Scientist: The target is bacterial serine acetyltransferase: MKVLHRVAFNRKKRFYFWWRIANYLYKSPSSRQQRIAKIIGVNLARKYGADISIAAHIGTGMKINHYVGIVIRAECVIGDNVNIRQNTTIGRKKSTPDIGYITIGNNVDIGANSCILGDIVIGDNVTIGAMSFINKDIPANALVYSQKTTQIVIKNIESTNQH

The starting minibinder is: SEEEETKRLIKEIKKLIKFLEKKVKKIKVKKGDKEKKYQKDTLKEILNYIKELIEFYELDVSKSVLNGLKIIEKALN

Co-folded model of the target and the binder:
Amino acid sequence: MKVLHRVAFNRKKRFYFWWRIANYLYKSPSSRQQRIAKIIGVNLARKYGADISIAAHIGTGMKINHYVGIVIRAECVIGDNVNIRQNTTIGRKKSTPDIGYITIGNNVDIGANSCILGDIVIGDNVTIGAMSFINKDIPANALVYSQKTTQIVIKNIESTNQH
Amino acid sequence: SEEEETKRLIKEIKKLIKFLEKKVKKIKVKKGDKEKKYQKDTLKEILNYIKELIEFYELDVSKSVLNGLKIIEKALN
């Protein structure tokens, strides 16, 4: 039982630890420290399948339970206590210079498989449901979700449109 | 082995304490300096990880390591 807890702790905490070190070093004026940060960043991306930019600004208390498929680009400014789930992209819509970034407040909860794009502001205490596409500003304390309605259409298996 | 991993962790912790001691001497957060506040908060999170690692693995660290942690913690608070 202790051995299992040690393995789980080591994996779960290693990402947070190394990402914070890389983020700190990358924001240093020292080119040597920036190079070390980039090496750490490459290793984290390879090991975890998560591309969380070491240049991003992310407040304290970031929570990630499943790392795979998370992409957070450098232009993101995210507050404290963000909870981010797998297969979630947070980044800019365009590669336009001198444009503002995605700003996300404190205590934001982001459901799996969500896409947050553009030059937008998401307020504090927002909850984003799974499989959401966000490209507009979201006021504080909002719950955002996409309607998910199952559609059942019986296929026409004898249809031939080869003519 | 587990013994080799423990020795490696203790060496890593010693290096991190030296790193943190150097960085906390250079941190002076003025009112409204969001970047320095961010740097200080980042160092606090690194310190907390080190403390959690020692506690969780029940690492037998020296008194000098524990004293270094206290000095760093005082400087960051």

All structures here, and all verdicts on how an edit affects binding, are computed rather than measured.

What does T42V do? The binder's T42, in helix 2, rests against the target's R20 and Y24.

Colleague: Computed binding goes down. Valine touches the same residues, but binder D41 and E52 lose their packing on the target. With an arginine alongside, this position probably suits a polar side chain.

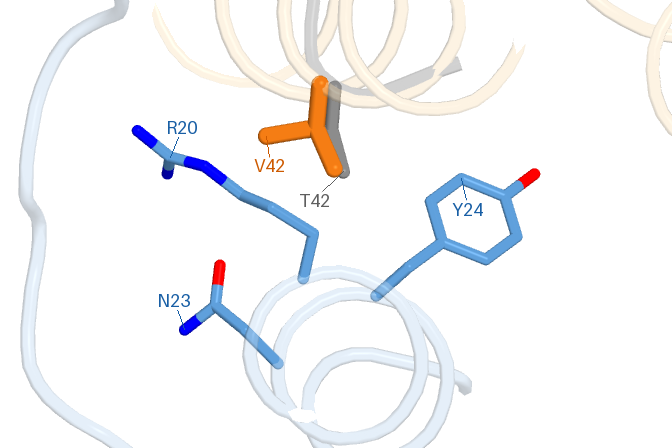
T42V beside target R20, N23 and Y24, with the old side chain gray, the new one orange and target residues blue. Dashes in these pictures mark polar contacts in a single prediction; the text goes by what most predictions agree on, which may be fewer bonds.

Scientist: And E45A/F56L/Y57F? Binder E45 forms a salt bridge with target R20, touches T60 and hydrogen-bonds to the G61 backbone. Binder F56 and Y57 lie against target R6 and F9.

Colleague: That is a large predicted loss. No reliable placement of the binder emerges, so there are no new contacts to read, and the blame can't be divided among the edits.

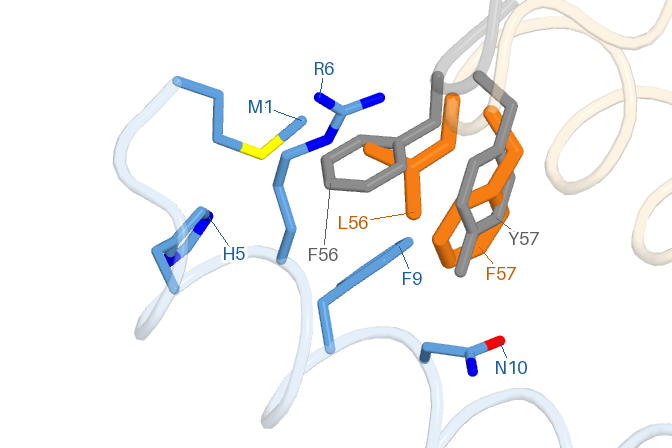
F56L and Y57F near target H5, R6 and F9.

Scientist: What about F19I/E52Q/Y57M? Binder F19, in helix 1, touches target Y24 and L25. Binder E52 pairs with target K13, and the loop's Y57 bonds to the target's R6 backbone.

Colleague: This mutant is a far poorer predicted binder. I19 has no lasting contact, M57 only grazes target H5, and Q52 makes a hydrogen bond in place of the salt bridge. Lost aromatic packing and lost charge pairing may both contribute.

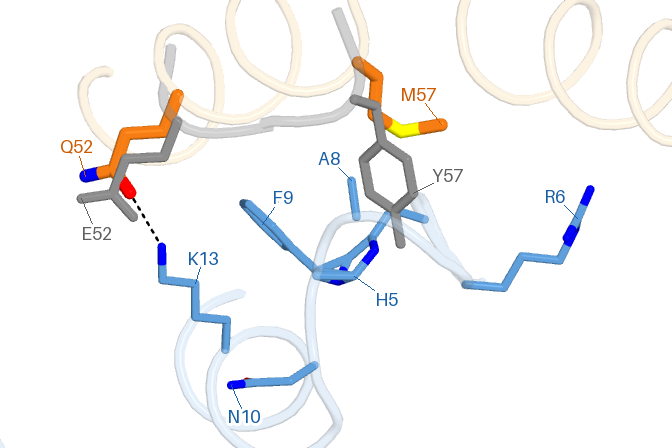
Y57M and E52Q near target H5, R6, F9 and K13.

Scientist: Take Y38Q. In helix 2, binder Y38 nestles among target N23, K27, H57 and I58, hydrogen-bonding to N23 and the I58 backbone.

Colleague: It is predicted to destabilize the complex severely, and the binder's position becomes uncertain. Glutamine can form hydrogen bonds, but presumably can't fill this site as a broad ring does.

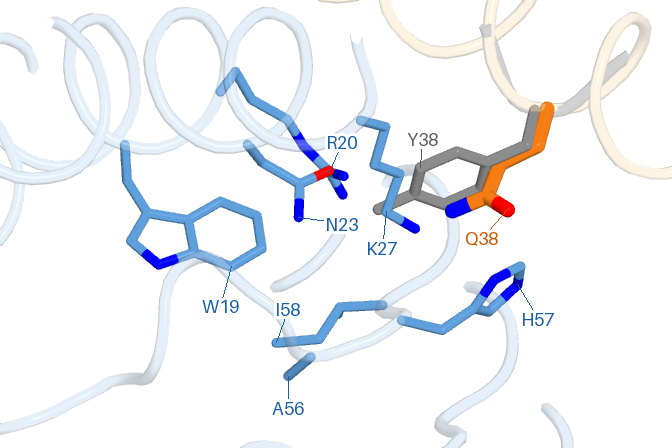
Y38Q among target N23, K27, H57 and I58.

Scientist: How does E5Q/L43W fare? Binder E5, in helix 1, brushes target N10, while L43 in helix 2 leans on target Y24.

Colleague: It is less likely to bind, by the model. Q5 makes no steady contact. W43 still meets target Y24, but binder K23 and T42 no longer do, suggesting that the bulky ring crowds out its neighbours.

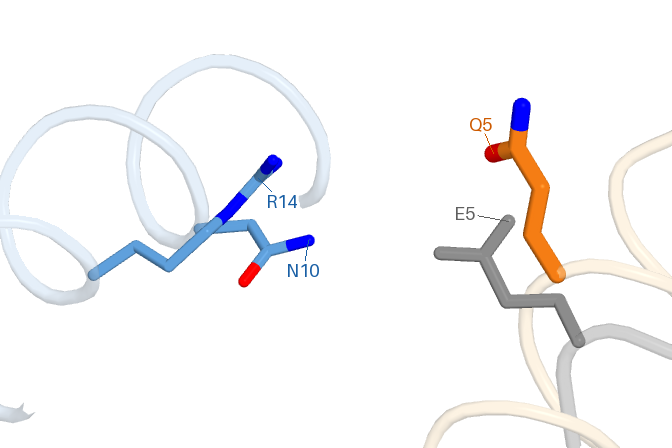
E5Q near target N10 and R14.

Scientist: What of E45A alone, replacing the glutamate that reaches target R20, T60 and G61?

Colleague: Computed binding falls. Alanine merely skims target Y16 and R20, and the missing salt bridge and backbone bond are the likely cost. The loss is smaller than with E45A/F56L/Y57F, so changing that aromatic pair apparently adds damage.

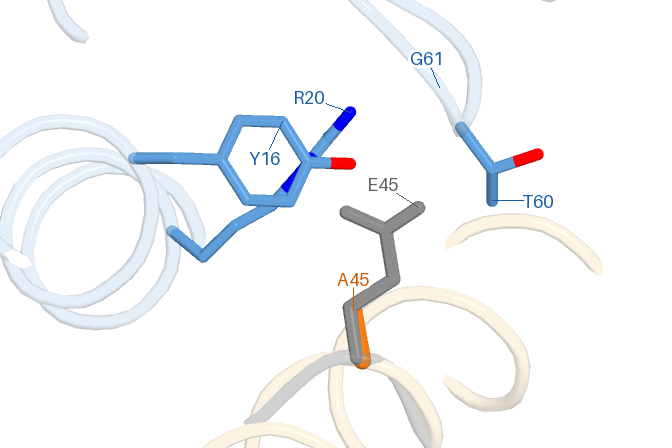
E45A beside target Y16, R20, T60 and G61.

Scientist: And E5K/F19W/E45P? On the target, the original residues respectively graze N10, touch Y24 and L25, and pair with R20.

Colleague: The predicted loss is large, with no trustworthy bound arrangement. Proline removes the charge and may distort helix 2, though its effect can't be separated from the others.

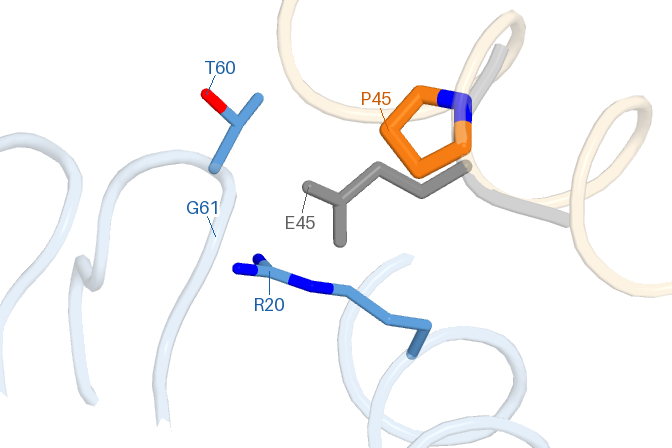
E45P, overlaid on the earlier design's pose, near target R20, T60 and G61.

Scientist: Consider K23M/Y49R/E52Q. Binder K23, in helix 1, touches target Y24 and bonds to Q33. In helix 2, Y49 lies on target K13 and F17, and E52 pairs with that lysine.

Colleague: Computed binding drops steeply. M23 keeps only the packing, and Q52 has no stable partner. R49 still touches F17 but brings a positive charge near K13, which plausibly repels it just as the salt bridge disappears.

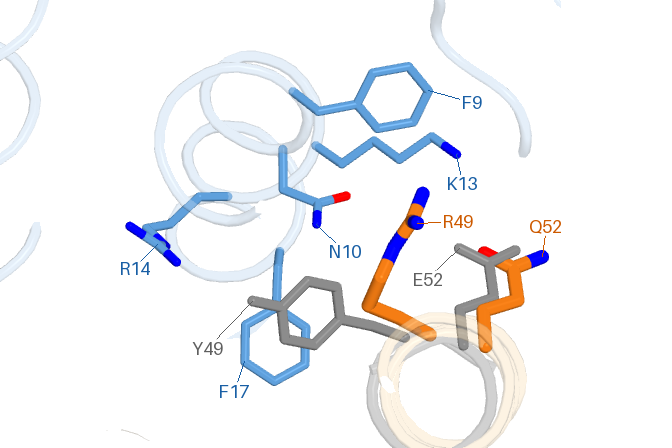
Y49R and E52Q near target F9, K13 and F17.

Scientist: What about Y38F? It removes the hydroxyl from the tyrosine that bonds to target N23 and the I58 backbone.

Colleague: The mutant is much less likely to bind, by the model. The ring stays against target H57 and I58, but loses the hydrogen bonds and its contact with N23 and K27. Together with Y38Q, this suggests the site needs both ring and hydroxyl.

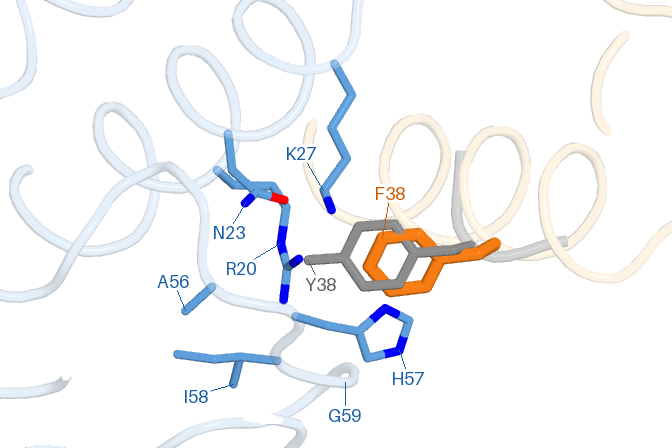
Y38F among target N23, K27, H57 and I58.

Scientist: And Y49L, still on the starting design, replacing the ring that lies on target K13 and F17?

Colleague: Computed binding goes up, making this the running best. L49 fits against target Y16, F17 and R20. Binder T42 gains a hydrogen bond to target R20 and binder L53 reaches F17, although some contacts elsewhere lapse, including the bond to target Q33. A compact hydrophobic side chain may let helix 2 settle more snugly.

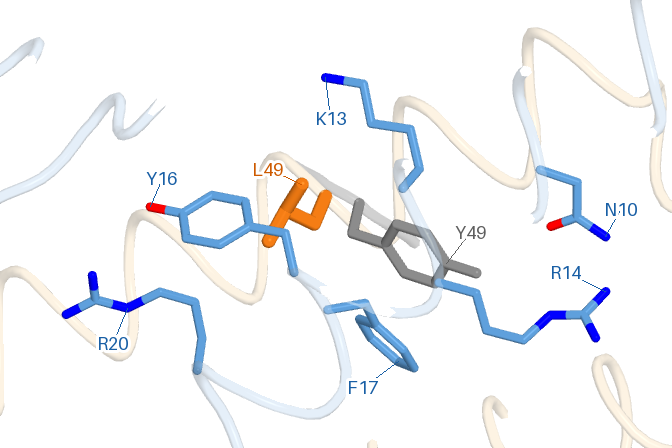
Y49L beside target K13, Y16, F17 and R20.

Scientist: From there, what does E5D/L49I do? Binder E5 now forms a salt bridge with target R14, and L49 touches target Y16, F17 and R20.

Colleague: It gives a poorer predicted binder. D5 loses the bridge and I49 loses R20, while the contacts just gained by binder T42 and L53 vanish. Aspartate may be too short, or isoleucine branched too near the backbone, or both.

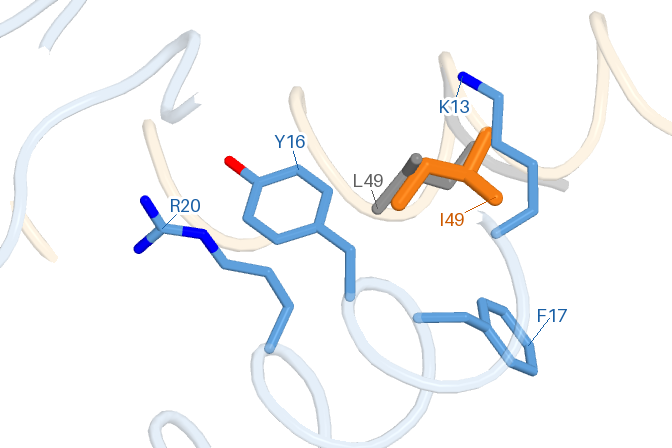
L49I beside target Y16, F17 and R20.

Scientist: How about T6V/F56M? Binder T6, in helix 1, has no regular target contact, and F56, at the end of helix 2, touches target R6 and F9.

Colleague: The pair is predicted to stabilize the complex, and both edits join Y49L in the running best. V6 stays clear of the target, while M56 lies against target N10 and K13. Binder T42 loses its bond to R20. Flexible methionine may fit this surface better, but valine could also help within the binder.

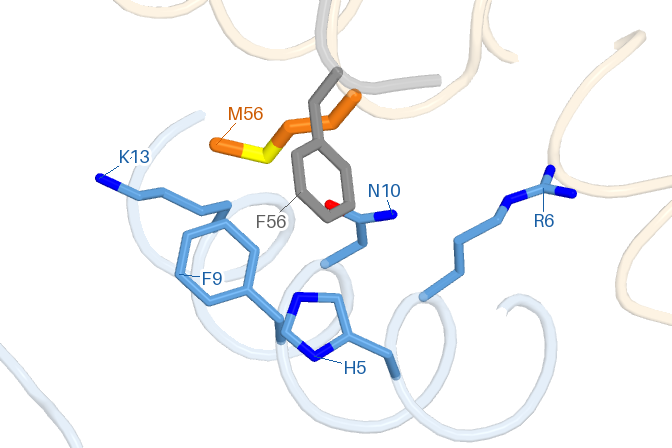
F56M near target R6, F9, N10 and K13.

Scientist: And F19K/T42Q/N67S? Binder F19 currently touches target Y24, L25 and Q33, and T42 touches that same Y24. N67, in helix 3, has no steady target partner.

Colleague: That is a predicted gain, and all three edits carry forward. The binder shifts on the target. Q42 hydrogen-bonds to target R20 and N23, K19 has no lasting contact, and S67 grazes target W18. Helix 1 gives up packing, while binder I46, L53 and E58 gain contacts with target F17, K13 and N10, respectively. Glutamine's longer polar reach is a plausible cause, consistent with T42V, but no mutant isolates it.

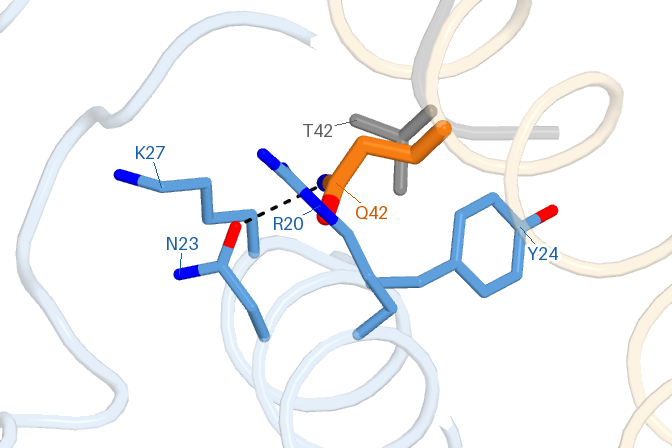
T42Q beside target R20, N23 and Y24.

Scientist: What happens with V61Y/S64A/L69M in helix 3? Binder V61 skims target N10 and R14, S64 hydrogen-bonds to target W18, and L69 brushes target F17.

Colleague: Computed binding is about the same, so the running best stands. Y61 sits more fully against N10 and R14, A64 only grazes F17 and W18, and M69 loses touch. Binder E58 and D60 lose their polar links to N10 and R14, so added packing may simply offset lost bonds.

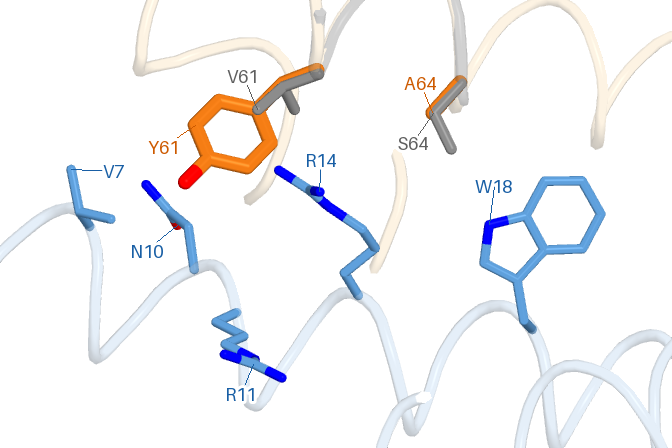
V61Y and S64A near target N10, R14 and W18.

Scientist: And L43I/S64E? Binder L43 rests on target Y24, and S64 has that bond to target W18.

Colleague: The model makes it far less likely to bind. I43 still meets Y24, but E64 finds no partner. The binder moves, and its Q39 loses a bond to the target's Y24 backbone. Altered branching or a larger, charged residue near W18 could be unseating it.

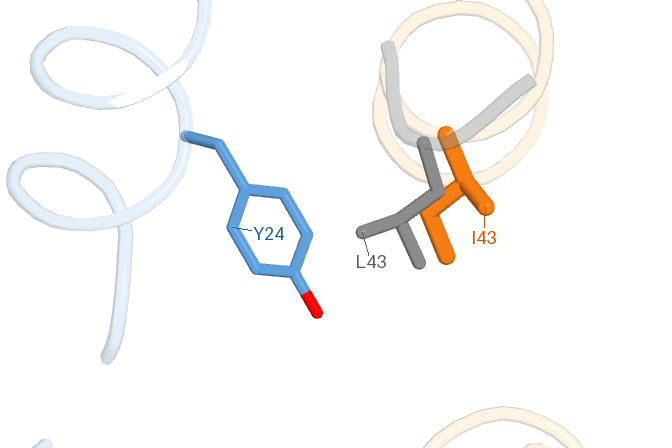
L43I beside target Y24.

Scientist: What about E45D? Binder E45 now hydrogen-bonds to target Y16 and the G61 backbone, and lies against Y16, R20 and T60.

Colleague: Computed binding goes down sharply. D45 keeps Y16 and T60 but loses R20 and G61, and binder Q39 and Q42 also lose contacts. Since the charge is unchanged, the shorter reach probably places it poorly.

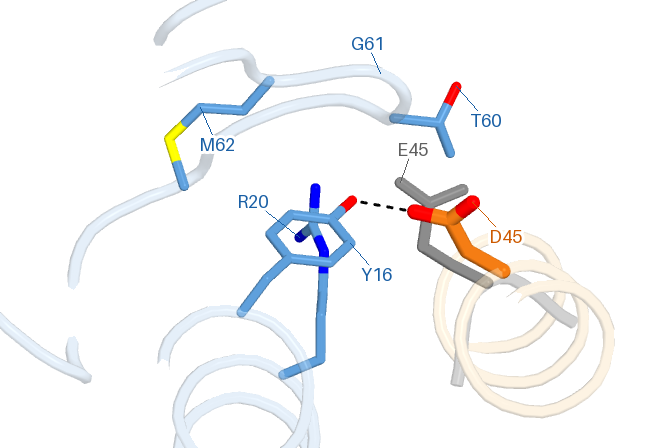
E45D beside target Y16, R20, T60 and G61.

Scientist: Which design is best overall?

Colleague: The one carrying T6V/F19K/T42Q/Y49L/F56M/N67S, a far better predicted binder than the start, with a confidently modelled interface: SEEEEVKRLIKEIKKLIKKLEKKVKKIKVKKGDKEKKYQKDQLKEILNLIKELIEMYELDVSKSVLSGLKIIEKALN

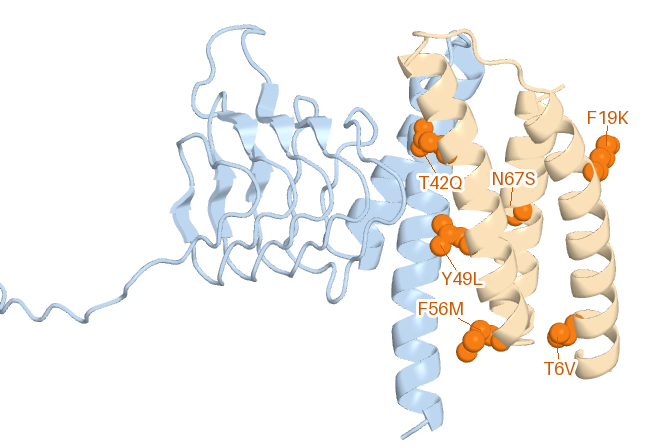
The final complex, with the target pale blue, the binder pale orange and side chains that differ from the start as orange spheres.

Scientist: So what does this target want from a binder?

Colleague: The predictions favor an interface carried by helix 2. They favor tyrosine at binder position 38, offering both ring and hydroxyl around target N23 and I58, and glutamate at 45, long enough to reach target R20 and G61. Position 42 appears to suit a polar residue such as glutamine.

Alongside these, they favor leucine at 49, within a hydrophobic face where binder L43, I46, I50 and L53 help cover target F17, I21 and Y24. In the best design, binder E52 and D60 also pair with target K13 and R14, and binder S64 bonds to target W18.

They disfavor trimming the side chains at 38 or 45 and putting valine at 42. Less certainly, because these edits come in combinations, they also disfavor positive charge near target K13, proline within helix 2, and bulkier or differently branched replacements for the leucines at 43 and 49.